# Antibody substitutions against a nuclear transport factor 2 family protein

The target is a nuclear transport factor 2 family protein from Cyanophyceae.

Target sequence: MSNANTELLLQWANLWSSGNVESFLSLFTEDCDYEDVAFSMVSKGKEQLRDFFIATRTALPDLKINVQSCFASETNGALEWVMQGTHKEAFHNVPASHQIIEVRGVTFINLENGKIKTNKDYYNLATLLQQIGMLPQF

Starting antibody Fv, with heavy (HC) and light (LC) chains each numbered sequentially: VH: QITLKESGPTLVKPTQTLTLTCTFSGFSLDDLIIIFSWIRQPPGKALEWLALIFSEDLKVNNPSLKSRLTVTKDTSKNQVVLTMTNMDPVDTATYYCARLGLGVKFDYWGQGTLVTVSS VL: DIQMTQSPSSLSTSVGDRVTITCRASQGDIKYLAWYQQKPGKAPKLLIYEISKLQSGVASRFSGSGSGTDFTFTISSLQPEDVATYFCQQYKFTPITFGQGTKLEIK

Here is the predicted structure of the unmutated complex.
């Protein structure tokens, strides 16, 4: 298990939480593939990832990613996290709900030369939609 | 302009299976969340919520109708389909397709289609 | 299931009058409540959502209020085009349920 790659993963969470987009992008390869698997949204390359990061932070300006556990090898790694924030601005066609979100998830990452080549975020979409008032509780 | 339109048979016999199609349009390619619901209204009675669908992996039926309902969504055809088995005269109603919006509101409705169940 | 009970079941009043319709839930702490207008042979039209928020494109004479189990829909000055049936819709948990309706007529 690489200590440097584990630190990279912790930086990933810290930079999501701080909102420093240029530092966040520096963790990635130029040809990175970032997928929000719950919504099936793919950002290819740093320009699209910048747009995704900014849109997310605009919608959730108080976003925090709290790491529960993480591990990394030379070529991949994963984080278990809890995402918290308040939905204060529109995100795509979803107007601001002003609801607090708290969603558990996992991110799976592939590394290339110490940088993130692929990133897949997995979380329960029904939980998110229920918290923001787009779905009733079942 | 967002539009929804129900289509399907207007007369079914008891025990038959009803299949209704909702054709939708006017949604942007950038729209992230589009949730549809089926709602019916027996003549002179209150509306009854039947089901909702976001995706094949995220859909919910009214528990009072249990396994009688199947809802599917085909975005490539701009369609949501309701299948309701073992129809009975008490299922006679106007059937609506509606969009579920933020705040659990139904802000866009189709015109509705009256389905009569009789022999 | 949460039952919604409306009062009155019908109402006849004059153009320009203030109209008040109430909706009572069988259980408290309703998270979202909406009001709809339905004319004969037509689909419902959303007027009010989240208890008191006016839907885009809806006339400002329509309003909603309430909390707990008791909710009120108001037309500040009745217009001829407001002849319709009005009903509420609740969400706290599934199933989503609707009130039985209030038929509004002009004398």
């Amino acid at each position: 298990m690489s200590n440097a790659n584990t630190e990279l993963l912790l930086q990933w969470a810290n930079l999501w939480s701080s909102g420093n987009v240029e530092s966040f992008l520096s963790l990635f390869t130029e040809d990175c593939d970032y997928e929000d698997v719950a919504f099936s949204m793919v950002s290819k390359g740093k320009e699209q990832l910048r747009d995704f990061f900014i849109a997310t932070r605009t919608a959730l300006p108080d976003l925090k990613i709290n790491v529960q556990s993480c591990f990394a090898s030379e070529t991949n790694g994963a984080l278990e996290w809890v995402m918290q924030g308040t939905h204060k601005e529109a995100f795509h066609n979803v107007p601001a709900s002003h609801q607090i979100i708290e969603v558990r998830g996992v991110t799976f990452i592939n590394l290339e030369n110490g940088k993130i080549k692929t990133n897949k975020d997995y979380y329960n979409l029904a939980t998110l939609l229920q918290q923001i008032g787009m779905l009733p509780q079942f | 302009q967002i539009t929804l339109k129900e289509s399907g048979p207007t007369l079914v016999k008891p025990t038959q299976t009803l299949t209704l199609t909702c054709t939708f349009s006017g949604f942007s390619l950038d729209d992230l969340i589009i949730i549809f619901s089926w709602i019916r209204q027996p003549p002179g009675k209150a509306l009854e919520w039947l089901a909702l669908i976001f995706s094949e992996d995220l859909k919910v039926n009214n528990p009072s109708l249990k396994s009688r309902l199947t809802v599917t969504k085909d975005t490539s055809k701009n369609q949501v389909v309701l299948t309701m088995t073992n129809m009975d005269p008490v299922d006679t109603a106007t059937y609506y397709c509606a969009r579920l919006g933020l705040g659990v509101k139904f802000d866009y409705w189709g015109q509705g289609t009256l389905v009569t169940v009789s022999s | 299931d949460i039952q919604m009970t409306q009062s009155p079941s019908s109402l006849s009043t004059s153009v320009g009058d203030r109209v008040t319709i109430t909706c009572r839930a069988s259980q408290g702490d309703i998270k979202y409540l909406a009001w709809y207008q339905q004319k004969p042979g037509k689909a419902p039209k959303l007027l009010i959502y989240e208890i008191s928020k006016l839907q885009s494109g809806v006339a400002s004479r329509f309003s909603g209020s309430g909390s707990g189990t008791d909710f009120t829909f108001t037309i500040s000055s009745l217009q001829p085009e407001d002849v319709a049936t009005y009903f509420c819709q609740q969400y706290k948990f599934t199933p989503i349920t609707f009130g039985q309706g209030t038929k509004l007529e002009i004398k």

All structures and binding changes here are computed predictions, unconfirmed by measurement.

## The heavy-chain loops CDR-H3 and CDR-H1

Does HC G103->S, in CDR-H3, improve binding, or is it a liability? It is predicted to be a severe liability, so the starting design remains the baseline for comparison.

HC G103 forms a backbone-to-backbone hydrogen bond with target G133. With serine, the candidate has no reliably modelled binding position. Glycine allows close approaches and backbone angles that other residues resist, and this loop may need that freedom to meet the target.

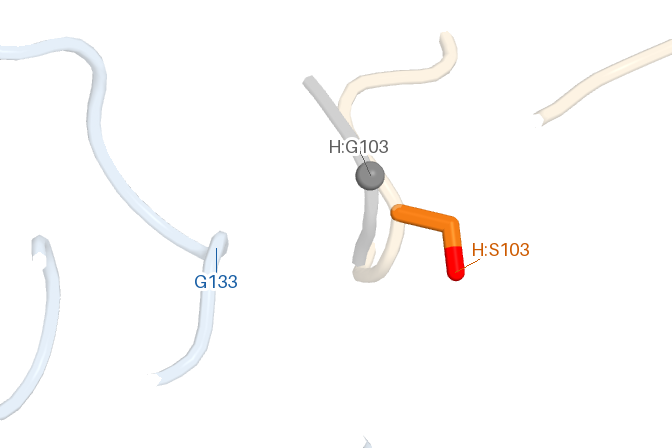
HC G103->S, overlaid on the baseline's pose beside target G133, with the old side chain gray, the new one orange and the target's residues blue. The close-ups each come from a single predicted structure, whose polar contacts are dashed; the text follows the consensus of the predictions, so the two can differ.

Is binding lost with HC G101->A, in the same loop? No, the prediction is a gain, and this candidate becomes the baseline.

Glycine and alanine both only graze target G133 and M134. Elsewhere, HC L58 now meets target L125 and LC F93 meets target Q137, while LC Y91 loses its packing and hydrogen bond with that glutamine. The methyl group may steady the loop, but its own contacts do not explain the gain.

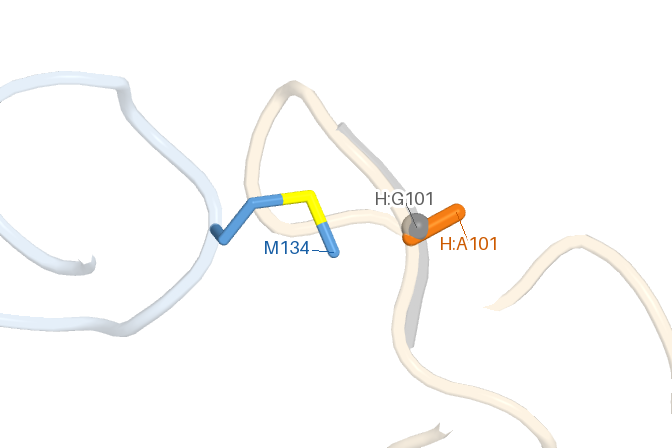
HC G101->A beside target M134.

If a candidate with HC D30->Y in CDR-H1 were built, would it beat the baseline? Probably not; it is predicted to fall short and is set aside.

The aspartate lies at the rim, just brushing target H92. Tyrosine brushes target H92 and N93 without settling against either, and HC L58 loses its contact with target L125. The large ring seems to find no surface to bury itself against.

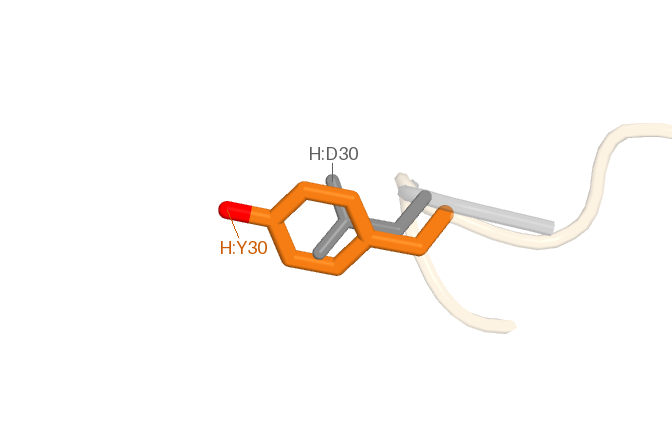
HC D30->Y, with no target residue near enough to be drawn.

If we make HC L100->F in CDR-H3, do we lose affinity? Yes, predicted affinity falls steeply, and leucine stays.

The leucine makes only glancing contact with target M134, L135 and P136, yet no dependable complex emerges with phenylalanine. A residue can touch the target lightly and still have little room to grow. The rigid ring may crowd this target segment or the neighbouring antibody loops.

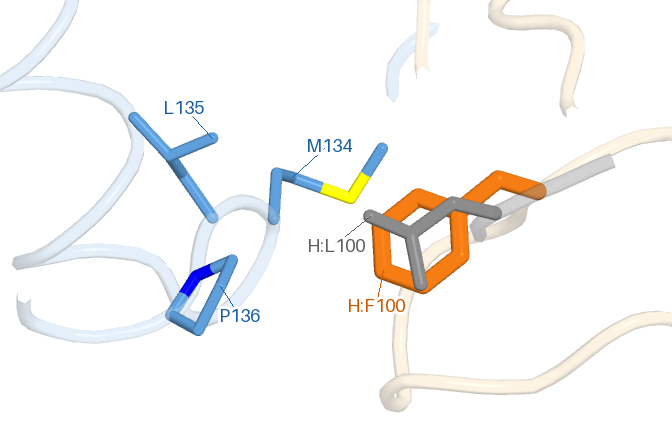
HC L100->F beside target M134, L135 and P136.

## CDR-H2 and CDR-L3 around the target's tail

Is HC L58->K, in CDR-H2, favourable or unfavourable for binding? It is computed to be strongly unfavourable, so the baseline stands.

The leucine rests against target L125 and A126 on a helix, and target L135 and F138 in the C-terminal tail. The lysine candidate cannot be placed with confidence. A likely reason is the cost of stripping water from a charged group on a nonpolar patch.

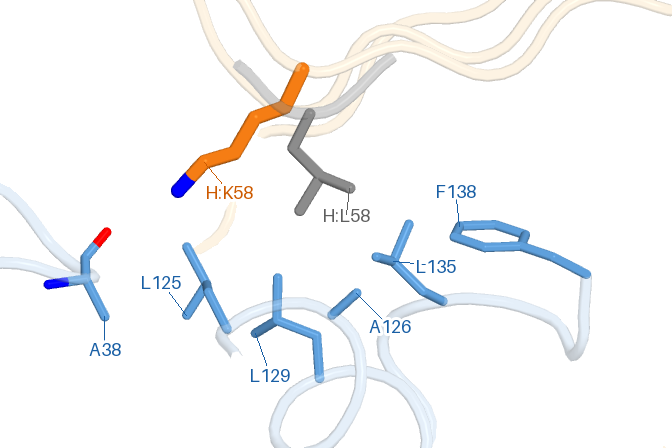
HC L58->K, overlaid on the baseline's pose among target A38, L125, A126, L129, L135 and F138.

Does LC Y91->R, in CDR-L3, help binding or harm it? It is predicted to do considerable harm and is not kept.

The tyrosine lies against target P136, whereas arginine leaves the binding arrangement uncertain. Its long, charged side chain may be hard to accommodate beside the largely nonpolar tail.

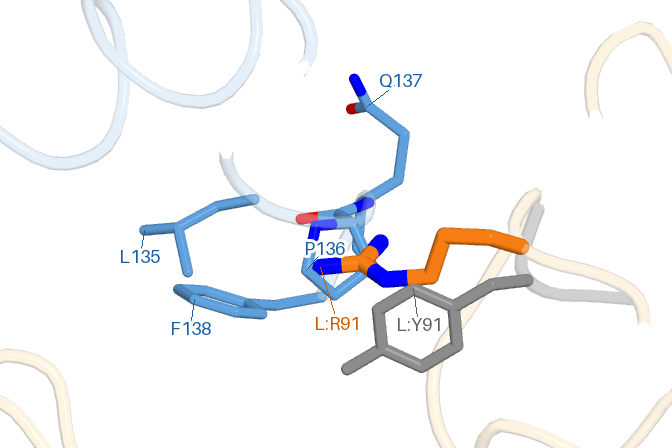
LC Y91->R, overlaid on the baseline's pose beside target L135, P136, Q137 and F138.

## CDR-H3 and CDR-H1 along the target's loops

Is binding lost with HC L102->S, in CDR-H3? Yes, modelled binding declines sharply, and the baseline is unchanged.

The leucine bridges two target loops, touching P95 and S97 on one and M134 on the other. Serine yields no trustworthy model of the complex. It is probably too short and polar to fill that space.

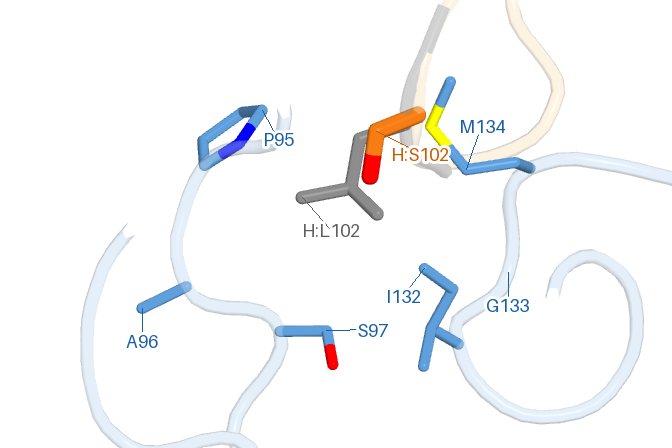
HC L102->S among target P95, A96, S97, I132, G133 and M134.

Would a candidate carrying HC I34->Y in CDR-H1 bind better than the baseline? Probably not; it is expected to fall far short, so isoleucine stays.

The isoleucine scarcely reaches target N93, and the tyrosine candidate finds no convincing fit. So slight a contact does not explain the loss. The bulkier residue might distort the loop, disturbing the backbone hydrogen bonds that link HC L32 and I33 to target N93.

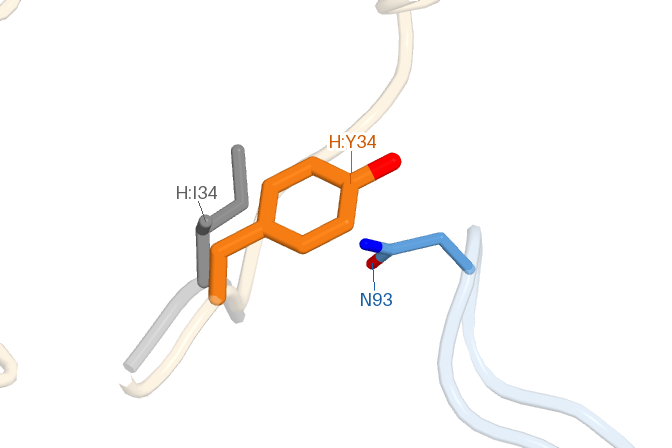
HC I34->Y beside target N93.

If we make HC L102->R in CDR-H3, do we lose affinity? Yes, computed affinity drops a long way, and leucine is again retained.

Arginine has the length that serine lacks, but no reliable arrangement replaces leucine's packing against target P95, S97 and M134. Together, the two substitutions suggest that this site needs nonpolar bulk of a suitable shape.

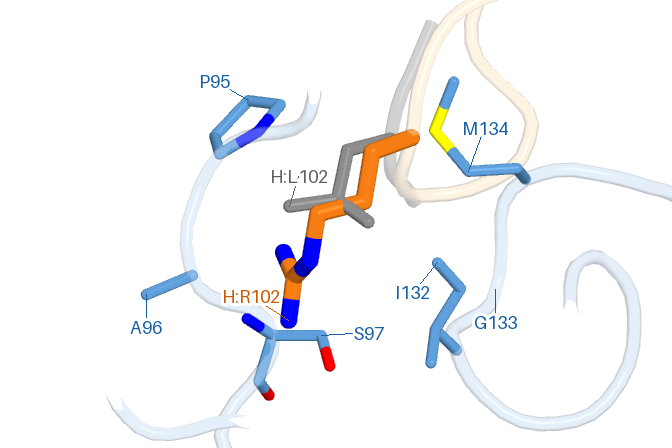
HC L102->R among target P95, A96, S97, I132, G133 and M134.

## The target's helix and tail

Is HC F54->V, in CDR-H2, favourable or unfavourable? It is predicted to be favourable, and it joins HC A101 in the baseline.

Phenylalanine contacts target L125, while valine sits against target L129 and L135. HC L58 meanwhile gives up its contact with target L135. The compact, branched side chain may nest better between helix and tail while keeping the surface hydrophobic.

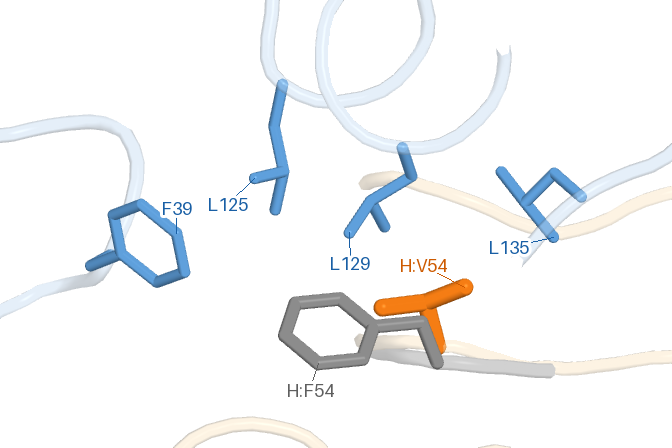
HC F54->V among target F39, L125, L129 and L135.

Does LC F93->Y, in CDR-L3, improve binding, or is it a liability? Neither; it is predicted to be neutral, and the baseline keeps phenylalanine.

Either ring lies against target Q137, and the candidate adds a contact between LC Y32 and target G133. The shared aromatic ring appears to do the work here, with little to gain from a hydroxyl.

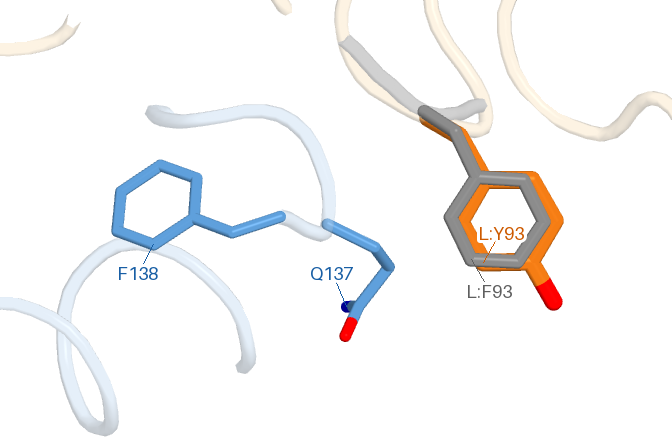
LC F93->Y beside target Q137 and F138.

Is binding lost with LC Y91->G, in the same loop? No, a large gain is predicted, and this candidate becomes the baseline.

By this stage the tyrosine only skims target P136, as does the glycine that replaces it. The new contacts arise in CDR-L1, where LC K31 hydrogen-bonds to target Q99 and LC Y32 rests on target G133. Removing the ring may let the light chain settle closer, which would also fit the poor result with bulky arginine.

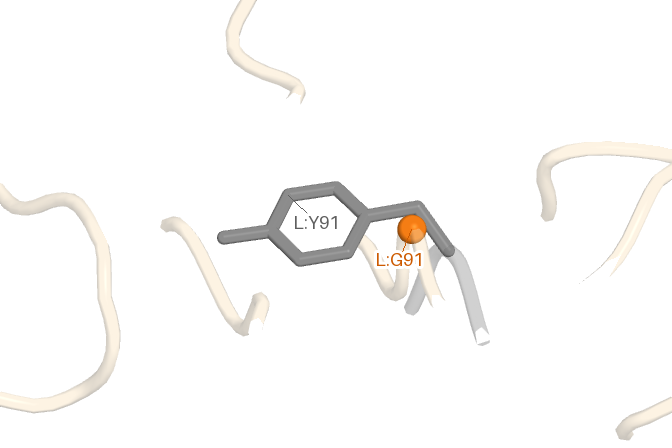
LC Y91->G, with no target residue near enough to be drawn.

## Across the heavy-chain surface

If a candidate with HC D31->P in CDR-H1 were built, would it beat the baseline? Probably not; the two are predicted to be about even, so aspartate stays.

Both residues lie against target N93. That contact apparently needs no negative charge, and the loop seems able to accept proline's restricted backbone.

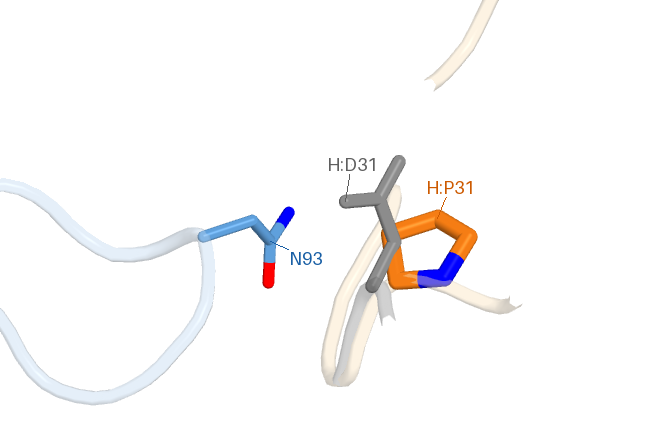
HC D31->P beside target N93.

If we make HC L58->I in CDR-H2, do we lose affinity? No, predicted affinity is about the same, and the baseline keeps leucine.

Isoleucine retains the contacts with target L125 and A126 but lets go of target F138. Elsewhere, HC I33 picks up target V94 and L129, and HC L52 picks up target P136. These shifts may offset each other. Set beside lysine, the result suggests that nonpolar character matters more here than exact branching.

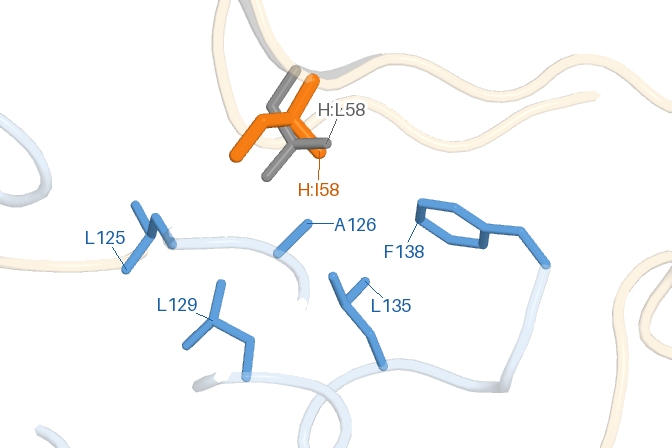
HC L58->I among target L125, A126, L129, L135 and F138.

Is HC V104->L, in CDR-H3, favourable or unfavourable? Neither; it looks neutral in the prediction and is not carried forward.

Both residues make the backbone hydrogen bond with target G133 and touch target L135 and P136. Leucine adds packing against target G133 and M134. Around it, HC L52 reaches target P136, HC L58 trades target F138 for L135, and LC T94 gains a hydrogen bond to the backbone of target Q137. However, HC I35 and V54 both lose target L135, so the larger side chain seems mainly to redistribute the packing.

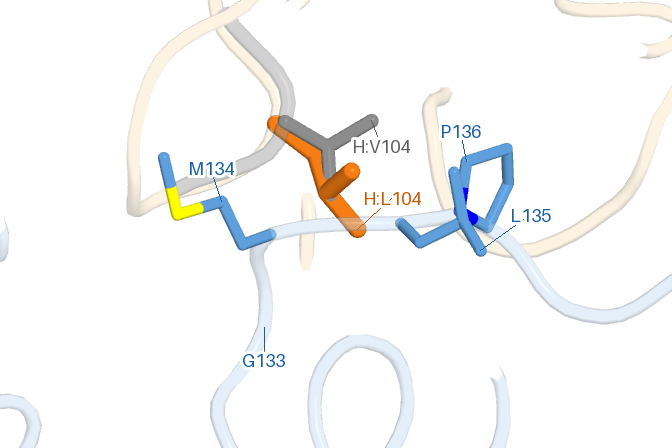
HC V104->L beside target G133, M134, L135 and P136.

## The interface as a whole

The best design of the series carries HC G101->A, HC F54->V and LC Y91->G. Its interface is modelled with confidence, and it is predicted to bind far better than the start.

Its sequence: VH: QITLKESGPTLVKPTQTLTLTCTFSGFSLDDLIIIFSWIRQPPGKALEWLALIVSEDLKVNNPSLKSRLTVTKDTSKNQVVLTMTNMDPVDTATYYCARLALGVKFDYWGQGTLVTVSS VL: DIQMTQSPSSLSTSVGDRVTITCRASQGDIKYLAWYQQKPGKAPKLLIYEISKLQSGVASRFSGSGSGTDFTFTISSLQPEDVATYFCQQGKFTPITFGQGTKLEIK

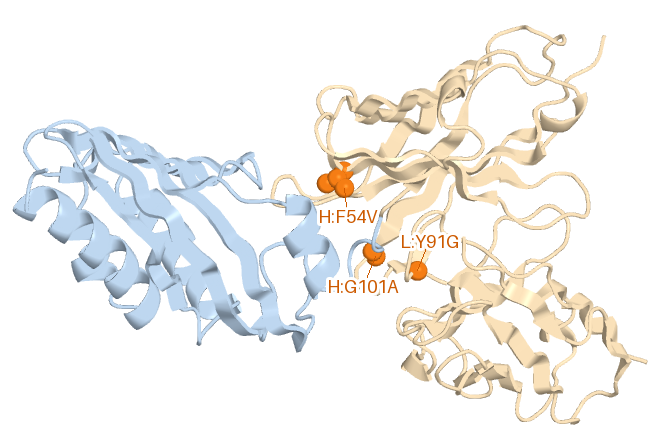
The whole complex, with the target pale blue, the antibody pale orange and the side chains that differ from the start as orange spheres.

The predictions favour a binder that covers the target's helix and tail with moderately sized nonpolar side chains. That means valine over phenylalanine at HC 54, leucine or isoleucine at HC 58, and leucine at HC 102 to bridge target P95 and M134. Backbone hydrogen bonds frame this packing: HC L32 and I33 with target N93, HC G103 and V104 with target G133, and LC K92 and T94 with target Q137.

Small residues are favoured nearby, with glycine at HC 103 and LC 91 and alanine at HC 101. There is some latitude for proline at HC 31, leucine at HC 104 and tyrosine at LC 93. The predictions argue against long, positively charged side chains at HC 58, HC 102 and LC 91, serine at HC 102 or 103, and added aromatic bulk at HC 30, 34 and 100.